# Editing a helical minibinder against a SpoIIAA-like protein

The target is a SpoIIAA-like protein from Reichenbachiella, possibly a single domain of a longer chain. The site spans two helices and their neighbouring loops.

Target sequence: MPRISVINEKDKTVVFTDLANLNTEEAPEVMDEAVRVISKFPHKSVLSLVDMTGMRFNKGVIEKVTEIARKNEPYVKVTAIVGLNSVAKLIAKSVIKLTGRNTVLFDQFDEAKAWLLTQE

Starting binder, 67 residues: MDEGLVFFKSLLENGGLSLSEGKAVQKLMGEHIISAEEAGEESEADIEKMKQVYRVAKEIIDEVAAQ

Folding the sequences together gives this model.
């Protein structure tokens, strides 16, 4: 099963990045692939959907997350994240609010995808 | 310990958040906890866990500031 999927619906592009249950060596590789896929689309055209269920973090993964966020920024209109636990959600909501990032957290993949397809 | 707190600490250590931004994040965590208490939709155990996370976040900020 591919970890990166492109969903084209109603003239919208959703790029799904499946990071679920990846270890700290696997996740950076999938994130690099997501950058390559996203970069093929026009600026401000990508609706990004990320599954972070069961992700493990270390210094290397966090550095990679920071790097890819910067690289994806010109292409991504909005990001939806699913799979964060309650502690991670509390922290992520606060970081998102502070930084003004156009990112929203959801519990369920289908809820997140439906929401993204409504975004201009 | 918790993966979300590992994430927070790593952002402060790698410069993804400044110390002042880390303090602002912790303040916003406190505001979210107050809102959750007022809404009454979270269990007392979940509220207490959020408060513990808030306190550990302060310890992390102080630890990084001392480096």
């Amino acid at each position: 099963m591919p970890r990166i999927s492109v969903i084209n619906e109603k003239d919208k592009t959703v790029v799904f990045t499946d990071l679920a249950n990846l270890n700290t060596e696997e996740a950076p590789e999938v994130m690099d692939e997501a950058v390559r896929v996203i970069s093929k689309f026009p600026h401000k055209s990508v609706l990004s959907l990320v599954d972070m269920t069961g992700m493990r973090f270390n210094k290397g993964v966090i550095e990679k997350v920071t790097e890819i966020a910067r690289k994806n920024e010109p292409y991504v209109k909005v990001t939806a994240i699913v799979g964060l636990n309650s502690v991670a959600k509390l922290i992520a909501k606060s970081v998102i609010k502070l930084t003004g990032r156009n990112t929203v957290l959801f519990d369920q993949f289908d809820e997140a995808k439906a929401w993204l397809l409504t975004q201009e | 310990m918790d993966e979300g707190l590992v994430f927070f600490k790593s952002l402060l250590e790698n410069g993804g958040l400044s110390l002042s931004e880390g303090k602002a994040v912790q303040k916003l965590m406190g505001e979210h906890i107050i809102s959750a208490e007022e809404a009454g939709e979270e269990s007392e155990a979940d509220i207490e866990k959020m408060k513990q996370v808030y306190r550990v976040a302060k310890e992390i900020i102080d630890e990084v500031a001392a480096q």

On the target, Arg56, Phe57 and Ile62 formed one side of the site. The other was a helix exposing nonpolar Val87, Leu90, Ile91, Val95 and Leu98. The binder's first helix reached both sides, while its second and third helices met the latter.

All structures here were computed, and every verdict on binding is a prediction from a modelled interface, not a measurement.

## Phe8Asn/Val25Ile

Phe8Asn/Val25Ile badly underperformed the start in silico. Binder Phe8 had rested on target Ile91, and Val25 on Ser94, Val95 and Leu98, but the variant could not be placed reliably. Losing a nonpolar ring or crowding the second helix could each be responsible.

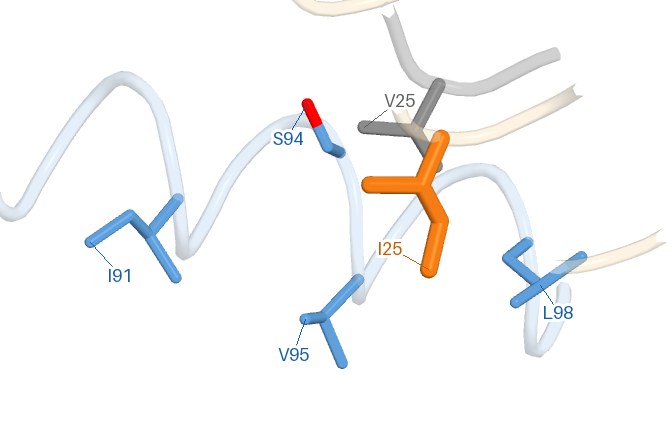
Val25Ile, with the old side chain in gray, the new in orange, and target Ile91, Ser94, Val95 and Leu98 in blue. Each close-up shows one of several predicted models, with close polar atoms joined by dashes; the discussion ignores those that don't recur across predictions.

## Phe7Met

Phe7Met made the modelled interaction much stronger, and this variant became the current lead. In the binder's first helix, phenylalanine had touched target Phe57 and Ile62. Methionine kept Phe57 and exchanged Ile62 for Ala88 and Ile91, suggesting that a flexible chain bridged the site better than a rigid ring. Among other shifts, binder Asp2 gained a hydrogen bond to target Asn85.

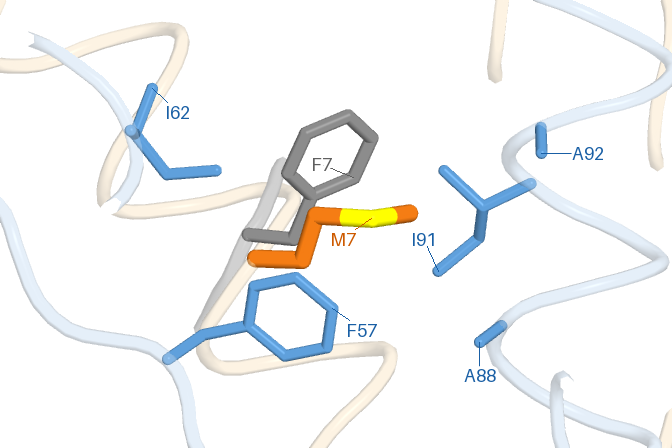
Phe7Met among target Phe57, Ile62, Ala88, Ile91 and Ala92.

## Leu11Met/Gly16Ala

Leu11Met/Gly16Ala outperformed the current lead in silico, and both edits were kept. Binder Met11 lay against target Ile62, as leucine had, while Ala16, in the following loop, grazed Ile62 and Thr66 where glycine had no steady contact. A better fit or a stiffer loop may have helped, but the pair cannot be separated.

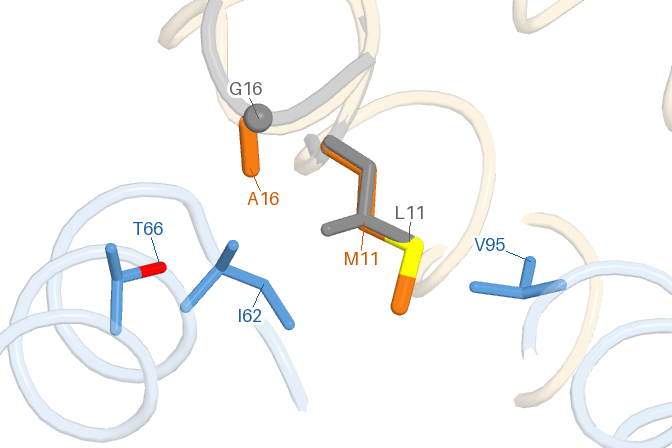
Leu11Met/Gly16Ala beside target Ile62, Thr66 and Val95.

## Met7Asn/Met29Tyr

With Met7Asn/Met29Tyr, the modelled interaction became far weaker. No dependable pose remained. Binder Met7 had bridged the site, and second-helix Met29 had covered target Leu90 and Ile91. A short polar amide probably suited the first spot poorly, and tyrosine may have been too bulky for the second.

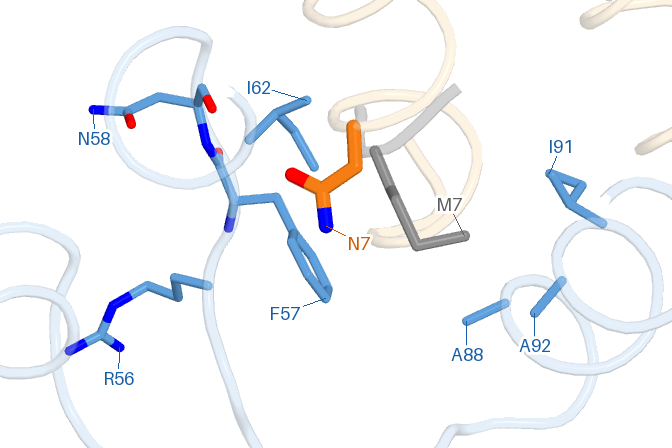
Met7Asn laid onto the earlier design's pose, near target Phe57, Ile62, Ala88 and Ile91.

## Met7His/Val53Phe

Met7His/Val53Phe underperformed by a wide margin in silico. Its placement was too uncertain to read contacts from. Histidine put a polar ring where methionine had met nonpolar target residues, while phenylalanine added bulk where the binder's third helix had touched target Val87. Either could have disrupted the fit.

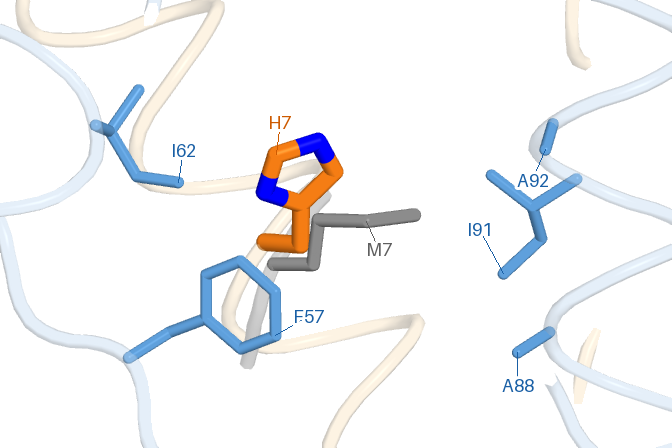
Met7His with target Phe57, Ile62, Ala88, Ile91 and Ala92.

## Asn14Thr/Val53Ala

Asn14Thr/Val53Ala strengthened the modelled interaction and became the current lead. Binder Asn14 had hydrogen-bonded to the backbone of target Lys59 and touched Ile62; threonine instead leaned on Lys59 and Glu63. Binder Ala53 still reached target Val87, while His32 and Ile33 regained contact with target Ser94 and Leu90, respectively. A smaller residue 53 may have let the helices settle closer, though neither edit was tested alone.

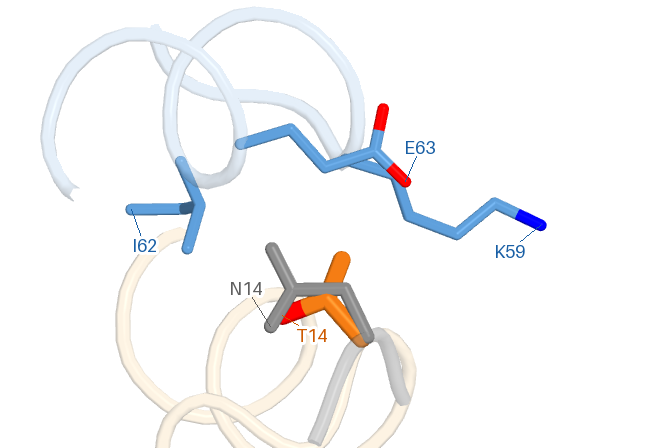
Asn14Thr next to target Lys59, Ile62 and Glu63.

## Phe8Ile/Ala53Leu

The modelled interaction weakened sharply with Phe8Ile/Ala53Leu. Both positions kept their target partners, Ile91 and Val87, but the backbone hydrogen bond between binder Met29 and target Ser94 disappeared, as did binder Leu28's contact with target Leu98. Both replacements were nonpolar, so shape was the likelier problem.

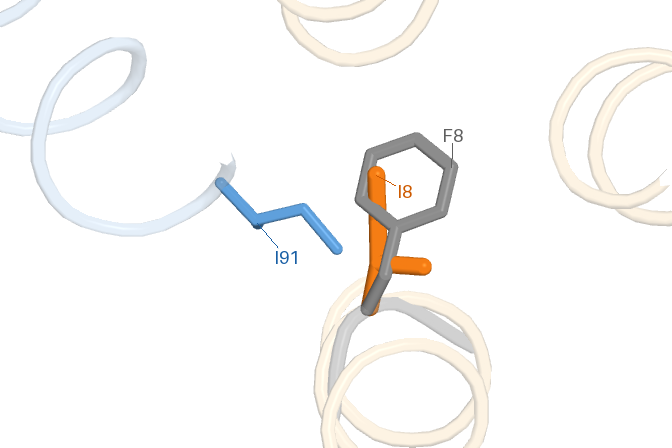
Phe8Ile beside target Ile91.

## Leu17Trp

Leu17Trp underperformed the current lead in silico. This binder loop position touched target Val95 with either side chain. Elsewhere, binder Met7, Ser10 and Glu21 lost target Ala88, Asn58 and Leu98, respectively, so accommodating the large ring may have shifted the binder.

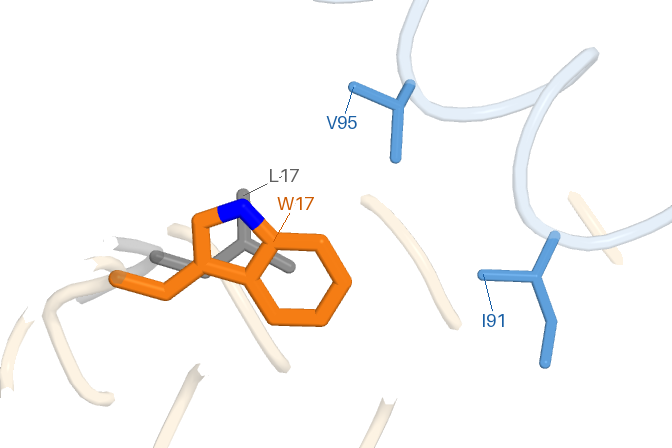
Leu17Trp near target Ile91 and Val95.

## Ala16Leu

Ala16Leu left the modelled interaction about the same and was not kept. Leucine reached from the binder loop onto target Ile62 and Thr66, which alanine had only brushed. However, binder Leu17 lost target Val95 and Val25 lost Ser94, possibly cancelling the benefit.

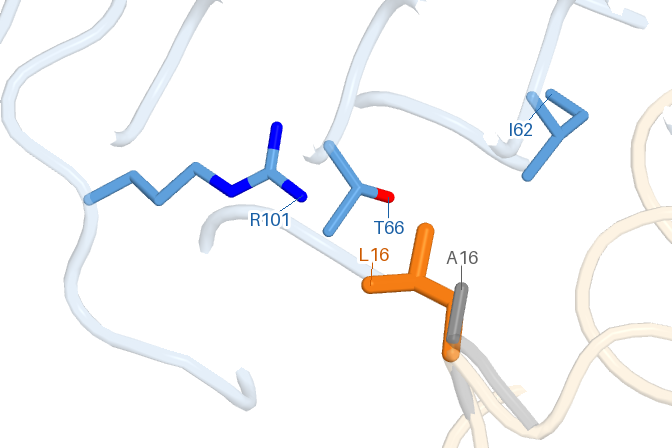
Ala16Leu with target Ile62, Thr66 and Arg101.

## Ser10Asn

Ser10Asn roughly matched the current lead in silico, so serine stayed. In the binder's first helix, asparagine kept target Asn58 and Lys59 and added a hydrogen bond to the backbone of Phe57. It gave up Ile62, and binder Val6 lost target Phe57, apparently an even trade of packing for polar contact.

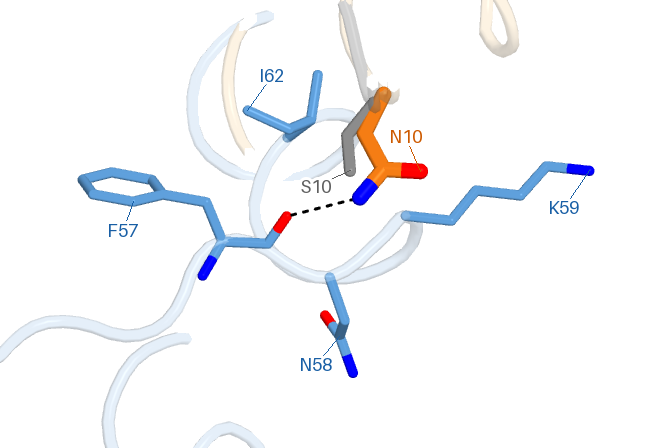
Ser10Asn alongside target Phe57, Asn58, Lys59 and Ile62.

## Met7Val/Leu28Gln

Met7Val/Leu28Gln gave a weaker modelled interaction. Binder Val7 touched target Phe57 but not Ala88 or Ile91. On the second helix, Gln28 retained target Ser94 and Lys97 but lost Leu98. One side chain became shorter and the other polar, and either loss of nonpolar contact could explain the result.

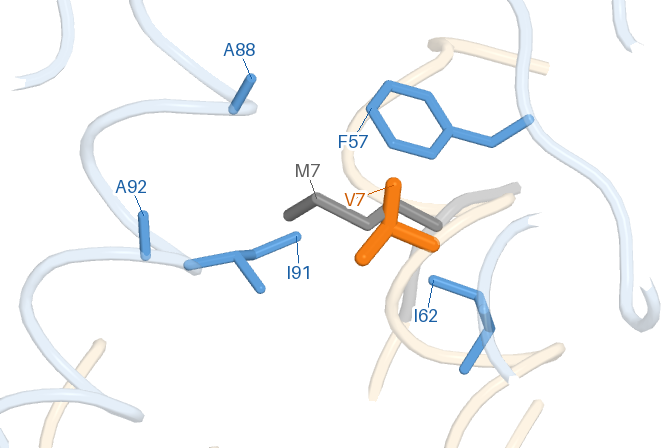
Met7Val amid target Phe57, Ile62, Ala88, Ile91 and Ala92.

## Gly4Ala/Leu17Ile

In silico, Gly4Ala/Leu17Ile underperformed the current lead. Binder Ala4 pressed on target Val87 and Ala88, which glycine had only skimmed, while Ile17 lost leucine's contact with target Val95. Binder Asp2 also lost its hydrogen bond to target Asn85, and Met7 lost Ala88. The added methyl may have propped the first helix away, though the loop edit could also have contributed.

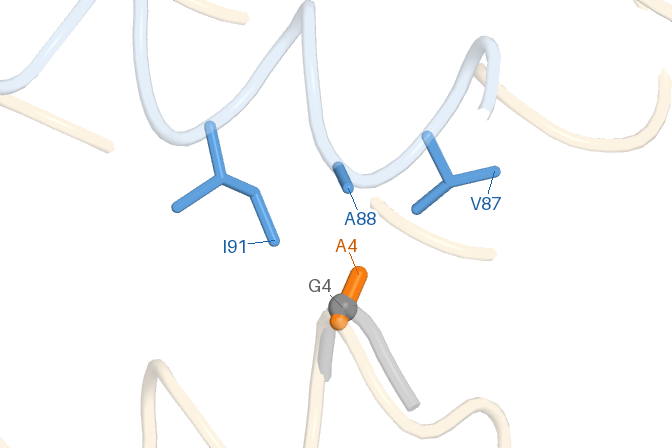
Gly4Ala facing target Val87, Ala88 and Ile91.

## Ile33Tyr

Ile33Tyr made little difference in silico and was set aside. Isoleucine on the binder's second helix had sat against target Leu90, whereas tyrosine hardly reached it. That contact probably contributed little.

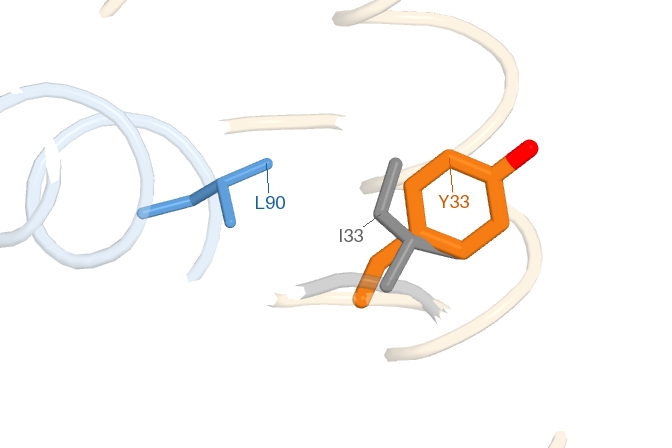
Ile33Tyr near target Leu90.

## His32Leu/Ala53Met

His32Leu/Ala53Met made the modelled interaction much weaker. Binder Leu32 kept target Leu90 and Lys93 but lost Ser94, and Met53 still touched target Val87. These modest changes do not explain so large a drop, although extra bulk at position 53 again accompanied a poor result.

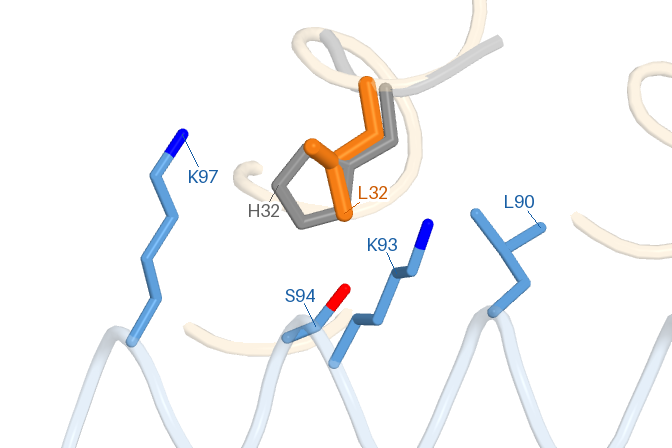
His32Leu with target Leu90, Lys93, Ser94 and Lys97.

## Met11Phe

Met11Phe performed on a par with the current lead in silico, and methionine was retained. Both side chains met target Ile62, suggesting room for different nonpolar shapes. Binder Leu17 lost target Val95 without evident cost.

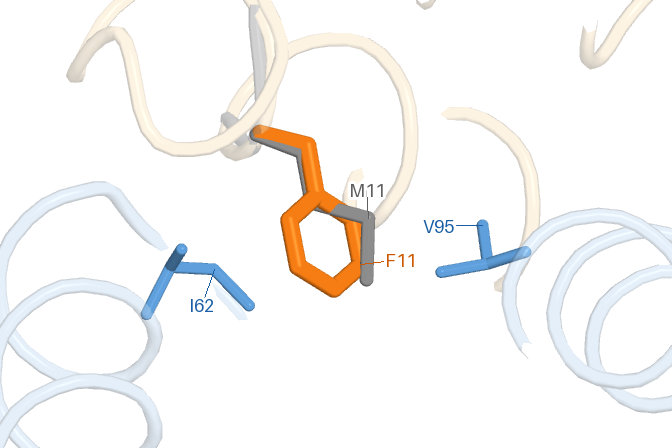
Met11Phe beside target Ile62 and Val95.

## His32Phe

After His32Phe, the modelled interaction was essentially unchanged, so histidine stayed. Phenylalanine preserved the contacts with target Leu90, Lys93 and Ser94 and added Lys97, while binder Leu17 lost target Val95. Either flat ring seemed able to cover this stretch of helix.

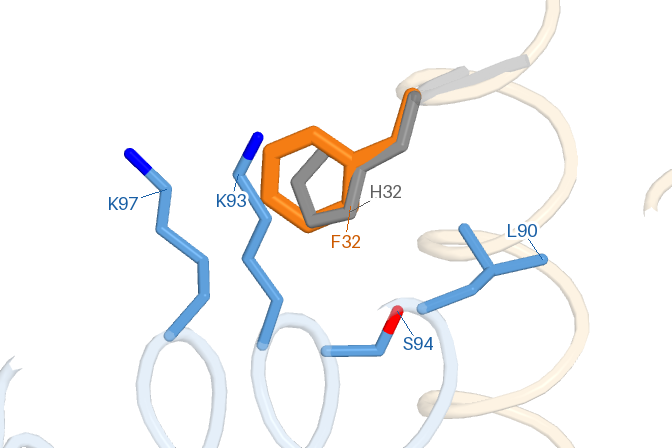
His32Phe alongside target Leu90, Lys93, Ser94 and Lys97.

## Glu3Pro/Ile33Leu

Glu3Pro/Ile33Leu came out about level in silico and was not carried forward. Binder Glu3 had formed a salt bridge with target Arg56 and a hydrogen bond to the backbone of Phe57. Proline lost both, and binder Leu33 only grazed target Leu90. Exposed polar bonds often add little because water competes for them, and proline can suit the start of a helix, which may explain the tolerance.

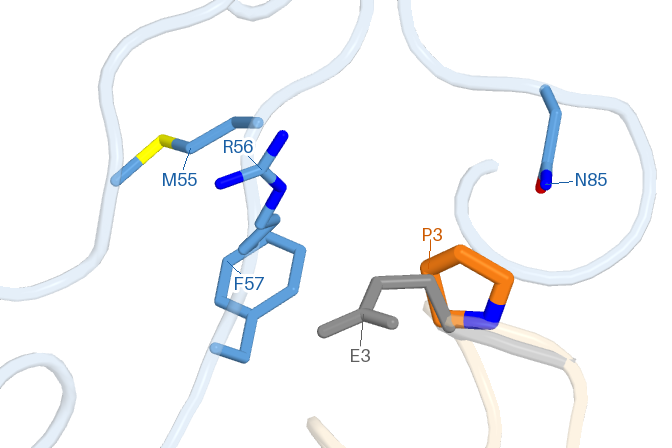
Glu3Pro near target Met55, Arg56, Phe57 and Asn85.

## The final design and what this target wants

The best design combined Phe7Met/Leu11Met/Asn14Thr/Gly16Ala/Val53Ala. It far outperformed the start in silico, with a confidently predicted interface.

Final sequence: MDEGLVMFKSMLETGALSLSEGKAVQKLMGEHIISAEEAGEESEADIEKMKQAYRVAKEIIDEVAAQ

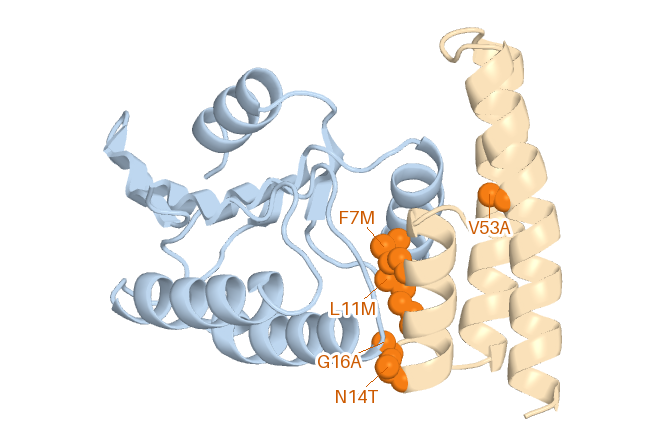
The final complex, with the target in pale blue, the binder in pale orange and side chains that differ from the start as orange spheres.

The predictions favor nonpolar coverage of both sides of the site. The clearest preference is for flexible methionine at binder position 7, spanning target Phe57, Ala88 and Ile91. Phenylalanine did much worse there, and shorter or polar replacements appeared only in losing pairs. Binder Phe8, Val25, Leu28 and Met29 cover the target helix from Leu90 to Leu98 and look worth preserving, though they were only changed in pairs.

The models also favor a nonpolar residue at binder position 11 against target Ile62, leucine over tryptophan at 17, and probably a ring at 32. Paired edits suggest avoiding bulk at binder positions 4 and 53, near target Val87. Positions 3, 10, 16 and 33 tolerated the later substitutions, and an extra contact or hydrogen bond did not by itself improve predicted binding.